User: The target is a reverse transcriptase homolog from Nostocales, possibly a single domain of it.

Target sequence: MLRIKSRLPRLTNLFQRQNIDINKHKTAFVNSVDLWNQAAPRVSDNFPKFYAANVREGLSADNAIRKARVDSFNLKARGLFNICIREKYYINRLLNYPKYSRQWKRKCIDIDQNRRRLAINKVLLKREVIN

Starting minibinder: MSFDLSAIRSVLDSSDDPDARRLARKFLELVEAYKKAGKKGRDDIADEILYVVAEAWSEFGDDPDLQSFLQSLSAIIDELDAALDLEDDDEDDD

The two are predicted to dock like this:
Amino acid sequence: MLRIKSRLPRLTNLFQRQNIDINKHKTAFVNSVDLWNQAAPRVSDNFPKFYAANVREGLSADNAIRKARVDSFNLKARGLFNICIREKYYINRLLNYPKYSRQWKRKCIDIDQNRRRLAINKVLLKREVIN
Amino acid sequence: MSFDLSAIRSVLDSSDDPDARRLARKFLELVEAYKKAGKKGRDDIADEILYVVAEAWSEFGDDPDLQSFLQSLSAIIDELDAALDLEDDDEDDD
């Protein structure tokens, strides 16, 4: 309870520092909260700056979120890498990547995080939250 | 913190497969190095341990006789990752 209340203001403040109005970027904010629930605080704290940079570069909101969810890990995701080395779903989607290369690590994270991002999009579309 | 290494030691002591014994030995040596290392060194050694675990899954992932070994290797990676997160996320130097 208390931890959740303190975290939402923190994430809001991090978006504000990046000049991102969360009322106009609701999908990004929801994704940052989901990332906080699923990863260490050091990962979720990175998301607003990467998202904002991606928006400034001209990426669509959807692609800006996808890239920011991955980049927020700074390739430090041993728990995910531990899944990617043993689970056939991940192994099969990583066959064309040199093992443990930066590209392999990035793709491993993307496979997991993109599933979560798409699930959020599906929920938000049902609620007719456009953008 | 203590790791359950029993299945890994069993492979080192009793497996007929010399590659399984080699991987078990290397894993145990890296765990000892992990225990002796400082914070930065532990993070690097944890990556080396992951690479041994990855090789083990690549070689033996379909071997029914080594599933306990493989599962033990993966469980220890999860324990290492949790331990490093608890020490200090803000001082991650890699």

How does this design sit on the target?

Expert: It binds through its third and fourth helices in the model. Binder L50, Y51, V53, A54 and W57 cover target F81, I85, R86 and Y100. Binder D43 and D47 form salt bridges with target R78, while S74, I77, D78 and D81 gather around target R78, G79 and N82. All structures and binding effects here are computed, not measured.

User: What does V53I do?

Expert: It is predicted to diminish binding. The binder's valine rests against target I85, but with isoleucine no reliable placement emerges. The longer branched side chain may fit awkwardly, so the starting design remains the running best.

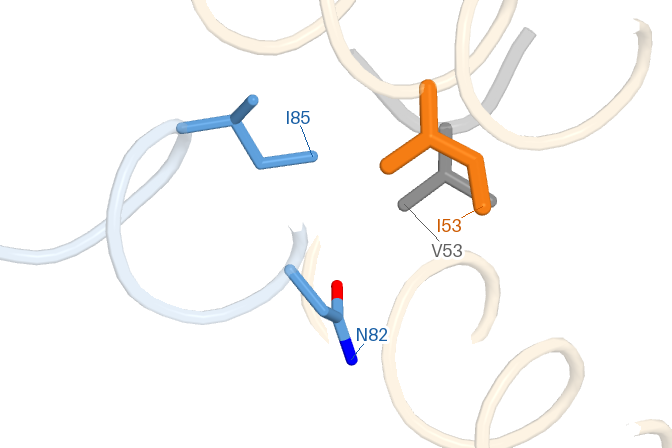
V53I near target N82 and I85, with the old side chain gray, the new one orange and target residues blue. Here and below, any dashes link polar atoms that lie close in one sampled model; the text goes by what most predictions agree on, which may be fewer bonds.

User: And D78G?

Expert: This substitution is predicted to diminish binding. Binder D78 hydrogen-bonds to target N82, and the glycine variant's position is uncertain. Glycine removes that bonding group and may also loosen the helix.

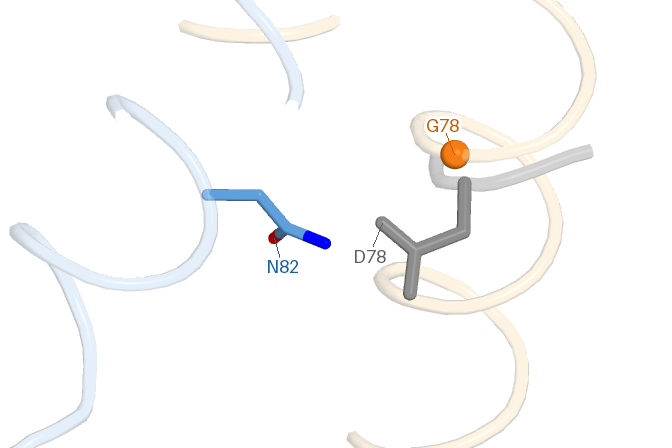
D78G beside target N82.

User: What about L84F?

Expert: L84F is predicted to boost binding and joins the running best. Leucine only grazes target R78, whereas phenylalanine lies against target K76. The ring probably offers a broader surface to lysine's hydrocarbon stem.

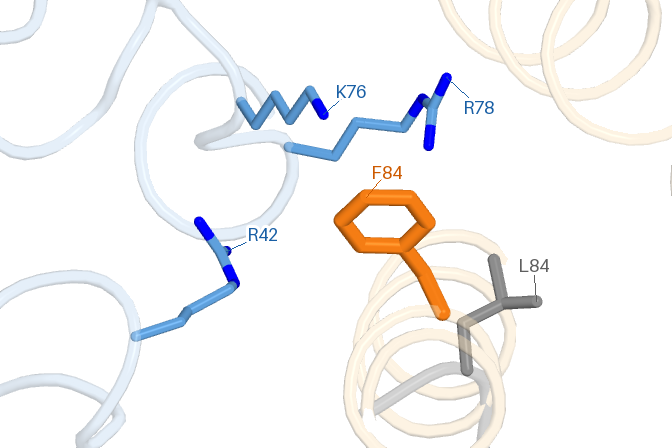
L84F with target R42, K76 and R78.

User: How does I77H fare?

Expert: It is predicted to diminish binding sharply. Binder I77 nestles against target N82, and histidine leaves the docking unresolved. A flat, polar ring may be a poor match for this space.

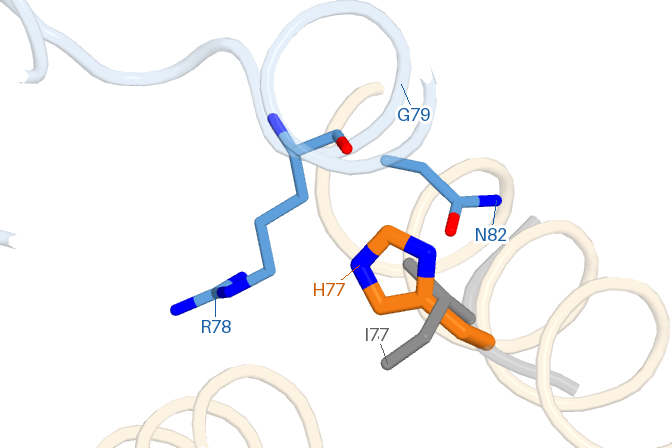
I77H, overlaid on the earlier pose, with target R78, G79 and N82.

User: What happens with D85N?

Expert: A large boost in binding is predicted, and N85 is carried forward. The binder residue still touches target A40, but its salt bridge to target R42 becomes a hydrogen bond, and binder F84 now meets R42 too. The neutral amide may let that arginine settle between both residues.

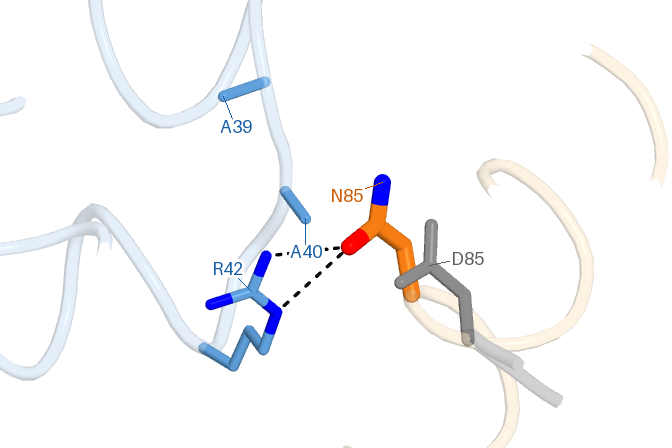
D85N with target A39, A40 and R42.

User: And D43Y?

Expert: Tyrosine is predicted to diminish binding greatly. Binder D43 holds target R78 through a salt bridge and a backbone hydrogen bond, while the variant has no dependable binding position. Losing the negative charge and adding bulk could both contribute.

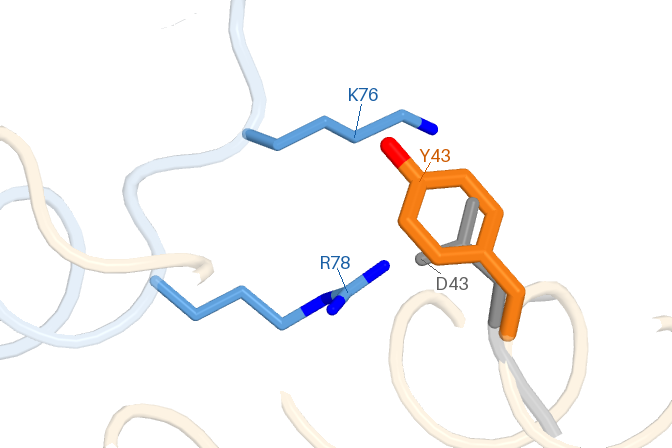
D43Y, overlaid on the earlier pose, with target K76 and R78.

User: What does D81I do?

Expert: It is predicted to diminish binding severely. Binder D81 tucks against target R78 and G79 and hydrogen-bonds to their backbone. Isoleucine's side chain cannot make such bonds, which may explain why the complex becomes uncertain.

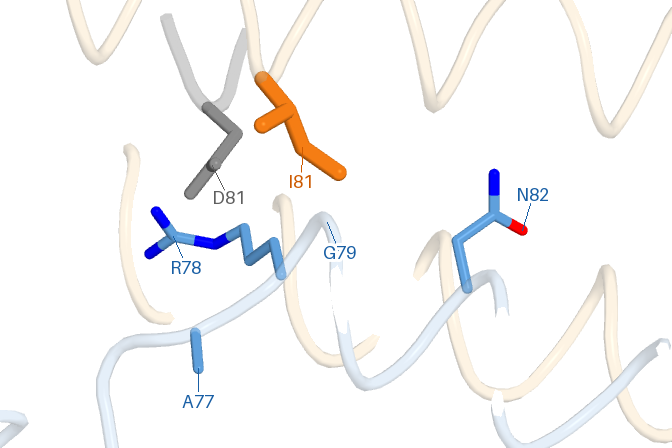
D81I with target A77, R78, G79 and N82.

User: How about N85V?

Expert: Here the prediction is greatly diminished binding. The binder's asparagine touches target A40 and hydrogen-bonds to R42, whereas valine yields no trustworthy arrangement. Valine is neutral too, so the site seems to need a polar group, not merely an absence of charge.

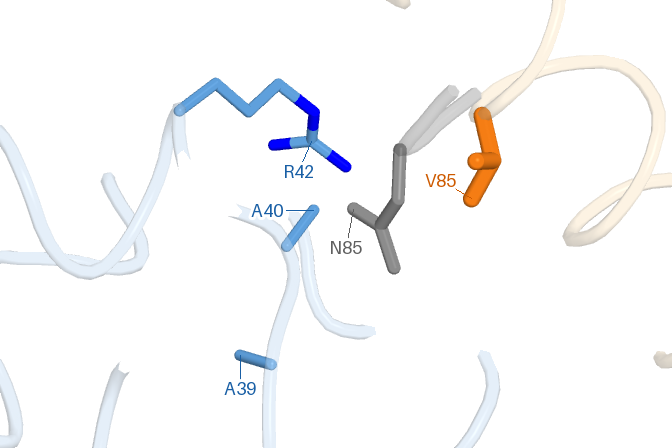
N85V with target A39, A40 and R42.

User: What comes of A46L?

Expert: It is predicted to diminish binding. Like alanine, leucine contacts target R78, but the binder shifts. Binder L50 gains contact with target N82, S58 a hydrogen bond to target K99, and D81 a salt bridge to R78. However, binder S74 loses its hydrogen bond to target R86, and I77 leaves R78 and N82. The extra bulk probably displaces the helices.

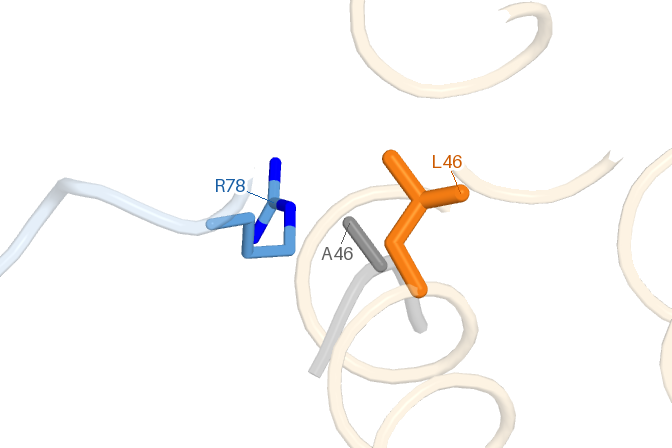
A46L beside target R78.

User: And A46G?

Expert: Glycine is predicted to diminish binding substantially. It hardly reaches target R78, and binder F84 loses contact with target K76. Alanine, which stays, apparently fills the gap without crowding it, and it also favors a helix.

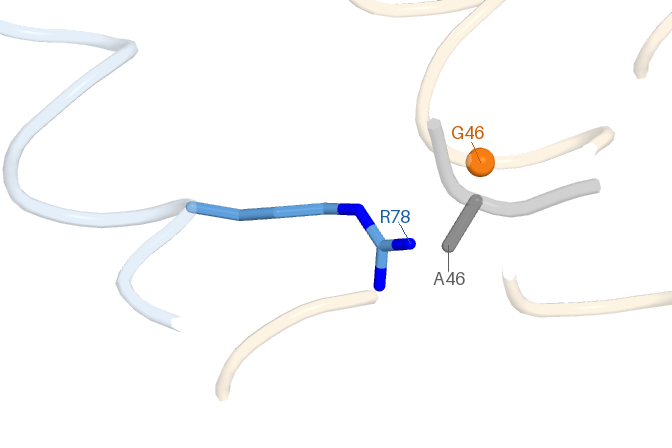
A46G beside target R78.

User: What about V53F?

Expert: This substitution is predicted to boost binding and enters the running best. Valine meets only target I85, while phenylalanine spans target N82, I85 and R86, and binder L50 gains contact with I85. Given the earlier isoleucine result, the ring's shape and reach probably matter more than added hydrophobicity alone.

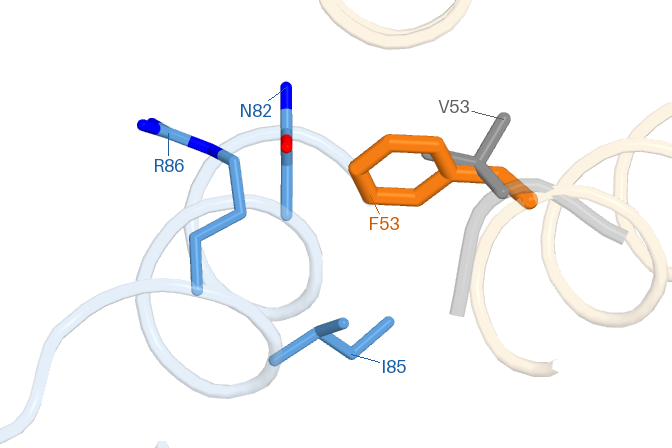
V53F with target N82, I85 and R86.

User: What does S10D do?

Expert: Predicted binding is essentially unchanged, and serine stays. Neither residue makes lasting contact with the target from this spot on the binder's first helix.

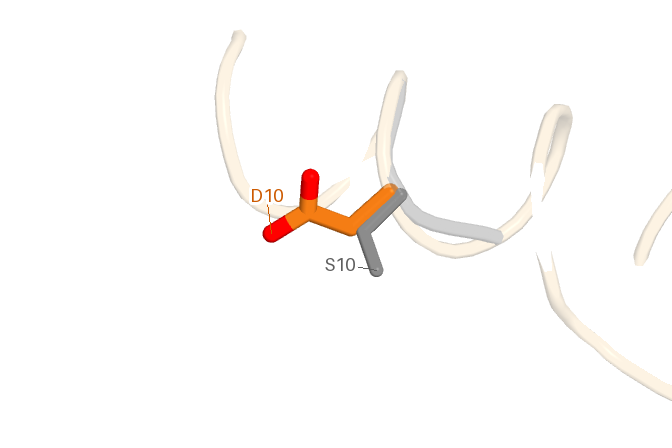
S10D, with no target residue close enough to be drawn.

User: And Y51L?

Expert: It is predicted to leave binding about the same, so tyrosine is retained. Leucine keeps the contact with target Y100 but gives up the hydrogen bond to target K105, suggesting that this bond adds little.

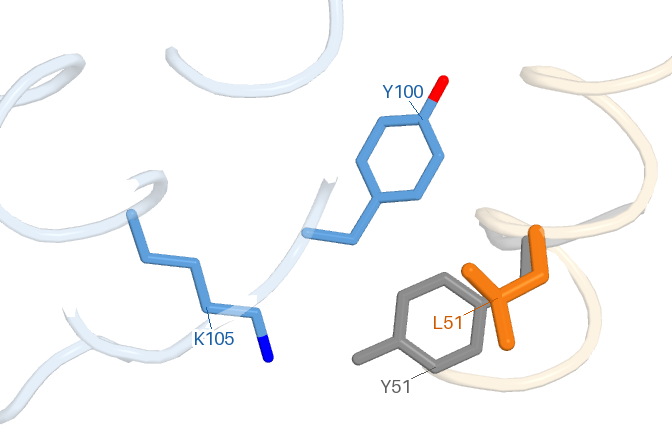
Y51L with target Y100 and K105.

User: How does S74I fare?

Expert: It is predicted to diminish binding markedly. Binder S74 hydrogen-bonds to target N82 and R86, and the isoleucine variant cannot be placed with confidence. A bulky, nonpolar group probably disrupts this polar junction.

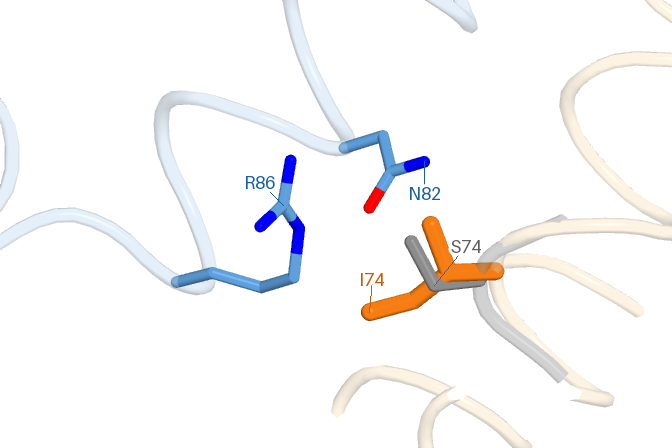
S74I, overlaid on the earlier pose, with target N82 and R86.

User: What happens with D81T?

Expert: Threonine is predicted to diminish binding steeply, again leaving the docking in doubt. Its hydroxyl apparently cannot replace aspartate's bonds to the backbone of target R78 and G79. Like isoleucine, it is uncharged and branches near the backbone, and either feature could be responsible.

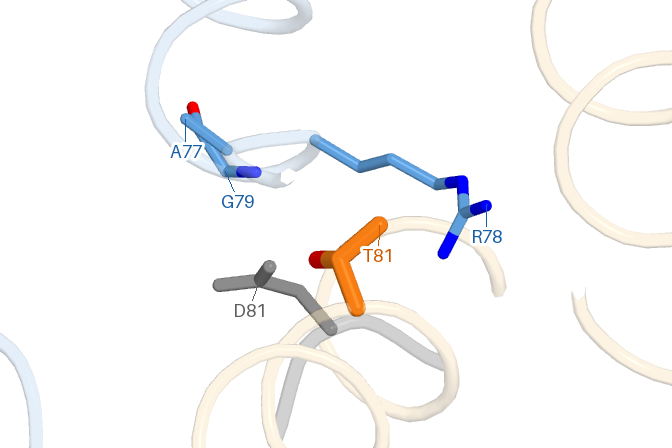
D81T, overlaid on the earlier pose, with target A77, R78 and G79.

User: And D89N?

Expert: Little change in binding is predicted, and aspartate stays. Binder D89 forms a salt bridge with target R7 and touches P41, while asparagine keeps no steady contact. These interactions may be too exposed to solvent to contribute much.

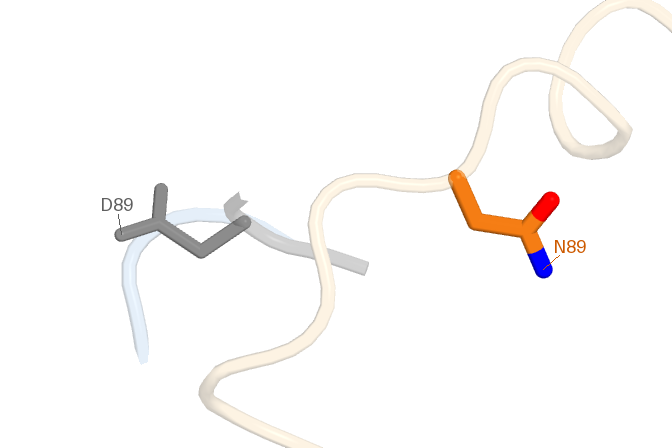
D89N, with the old binder overlaid on the new pose and no target residue close enough to be drawn.

User: Which design is best overall?

Expert: The one combining L84F, D85N and V53F. It is predicted to bind far better than the start, with a confidently modelled interface.

Final sequence: MSFDLSAIRSVLDSSDDPDARRLARKFLELVEAYKKAGKKGRDDIADEILYVFAEAWSEFGDDPDLQSFLQSLSAIIDELDAAFNLEDDDEDDD

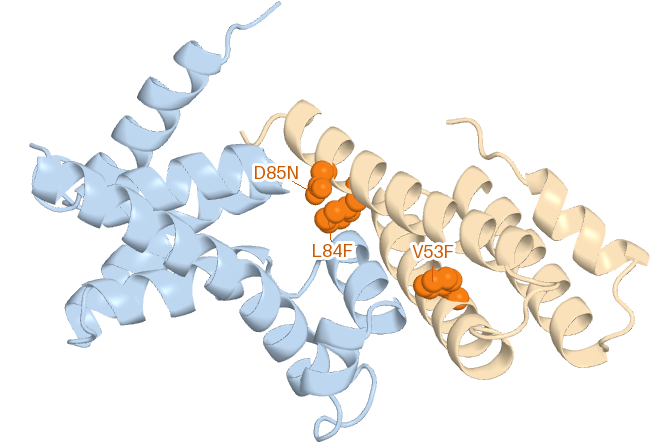
The final complex, with the target pale blue, the binder pale orange and side chains that differ from the start as orange spheres.

User: So what does this target want from a binder?

Expert: The predictions favor a hydrophobic face framed by precise polar contacts. Binder L50, F53, A54 and W57 cover the patch around target I85, with an aromatic ring preferred at 53. Another ring at binder 84 lies against target R42 and K76, next to a neutral amide at 85 that bonds to R42.

Around target R78 and G79, the predictions favor aspartate at binder 43 and 81 and alanine at 46. Around target N82, they favor a small polar serine at binder 74, isoleucine at 77 and aspartate at 78. Binder positions 10, 51 and 89 tolerate the substitutions tried.

They argue against nonpolar branched side chains at binder 74, 81 and 85, threonine at 81, isoleucine at 53, leucine at 46, tyrosine at 43, histidine at 77, and glycine at 46 or 78. Although the target surface is rich in arginine, a salt bridge is not always the favored way to meet it.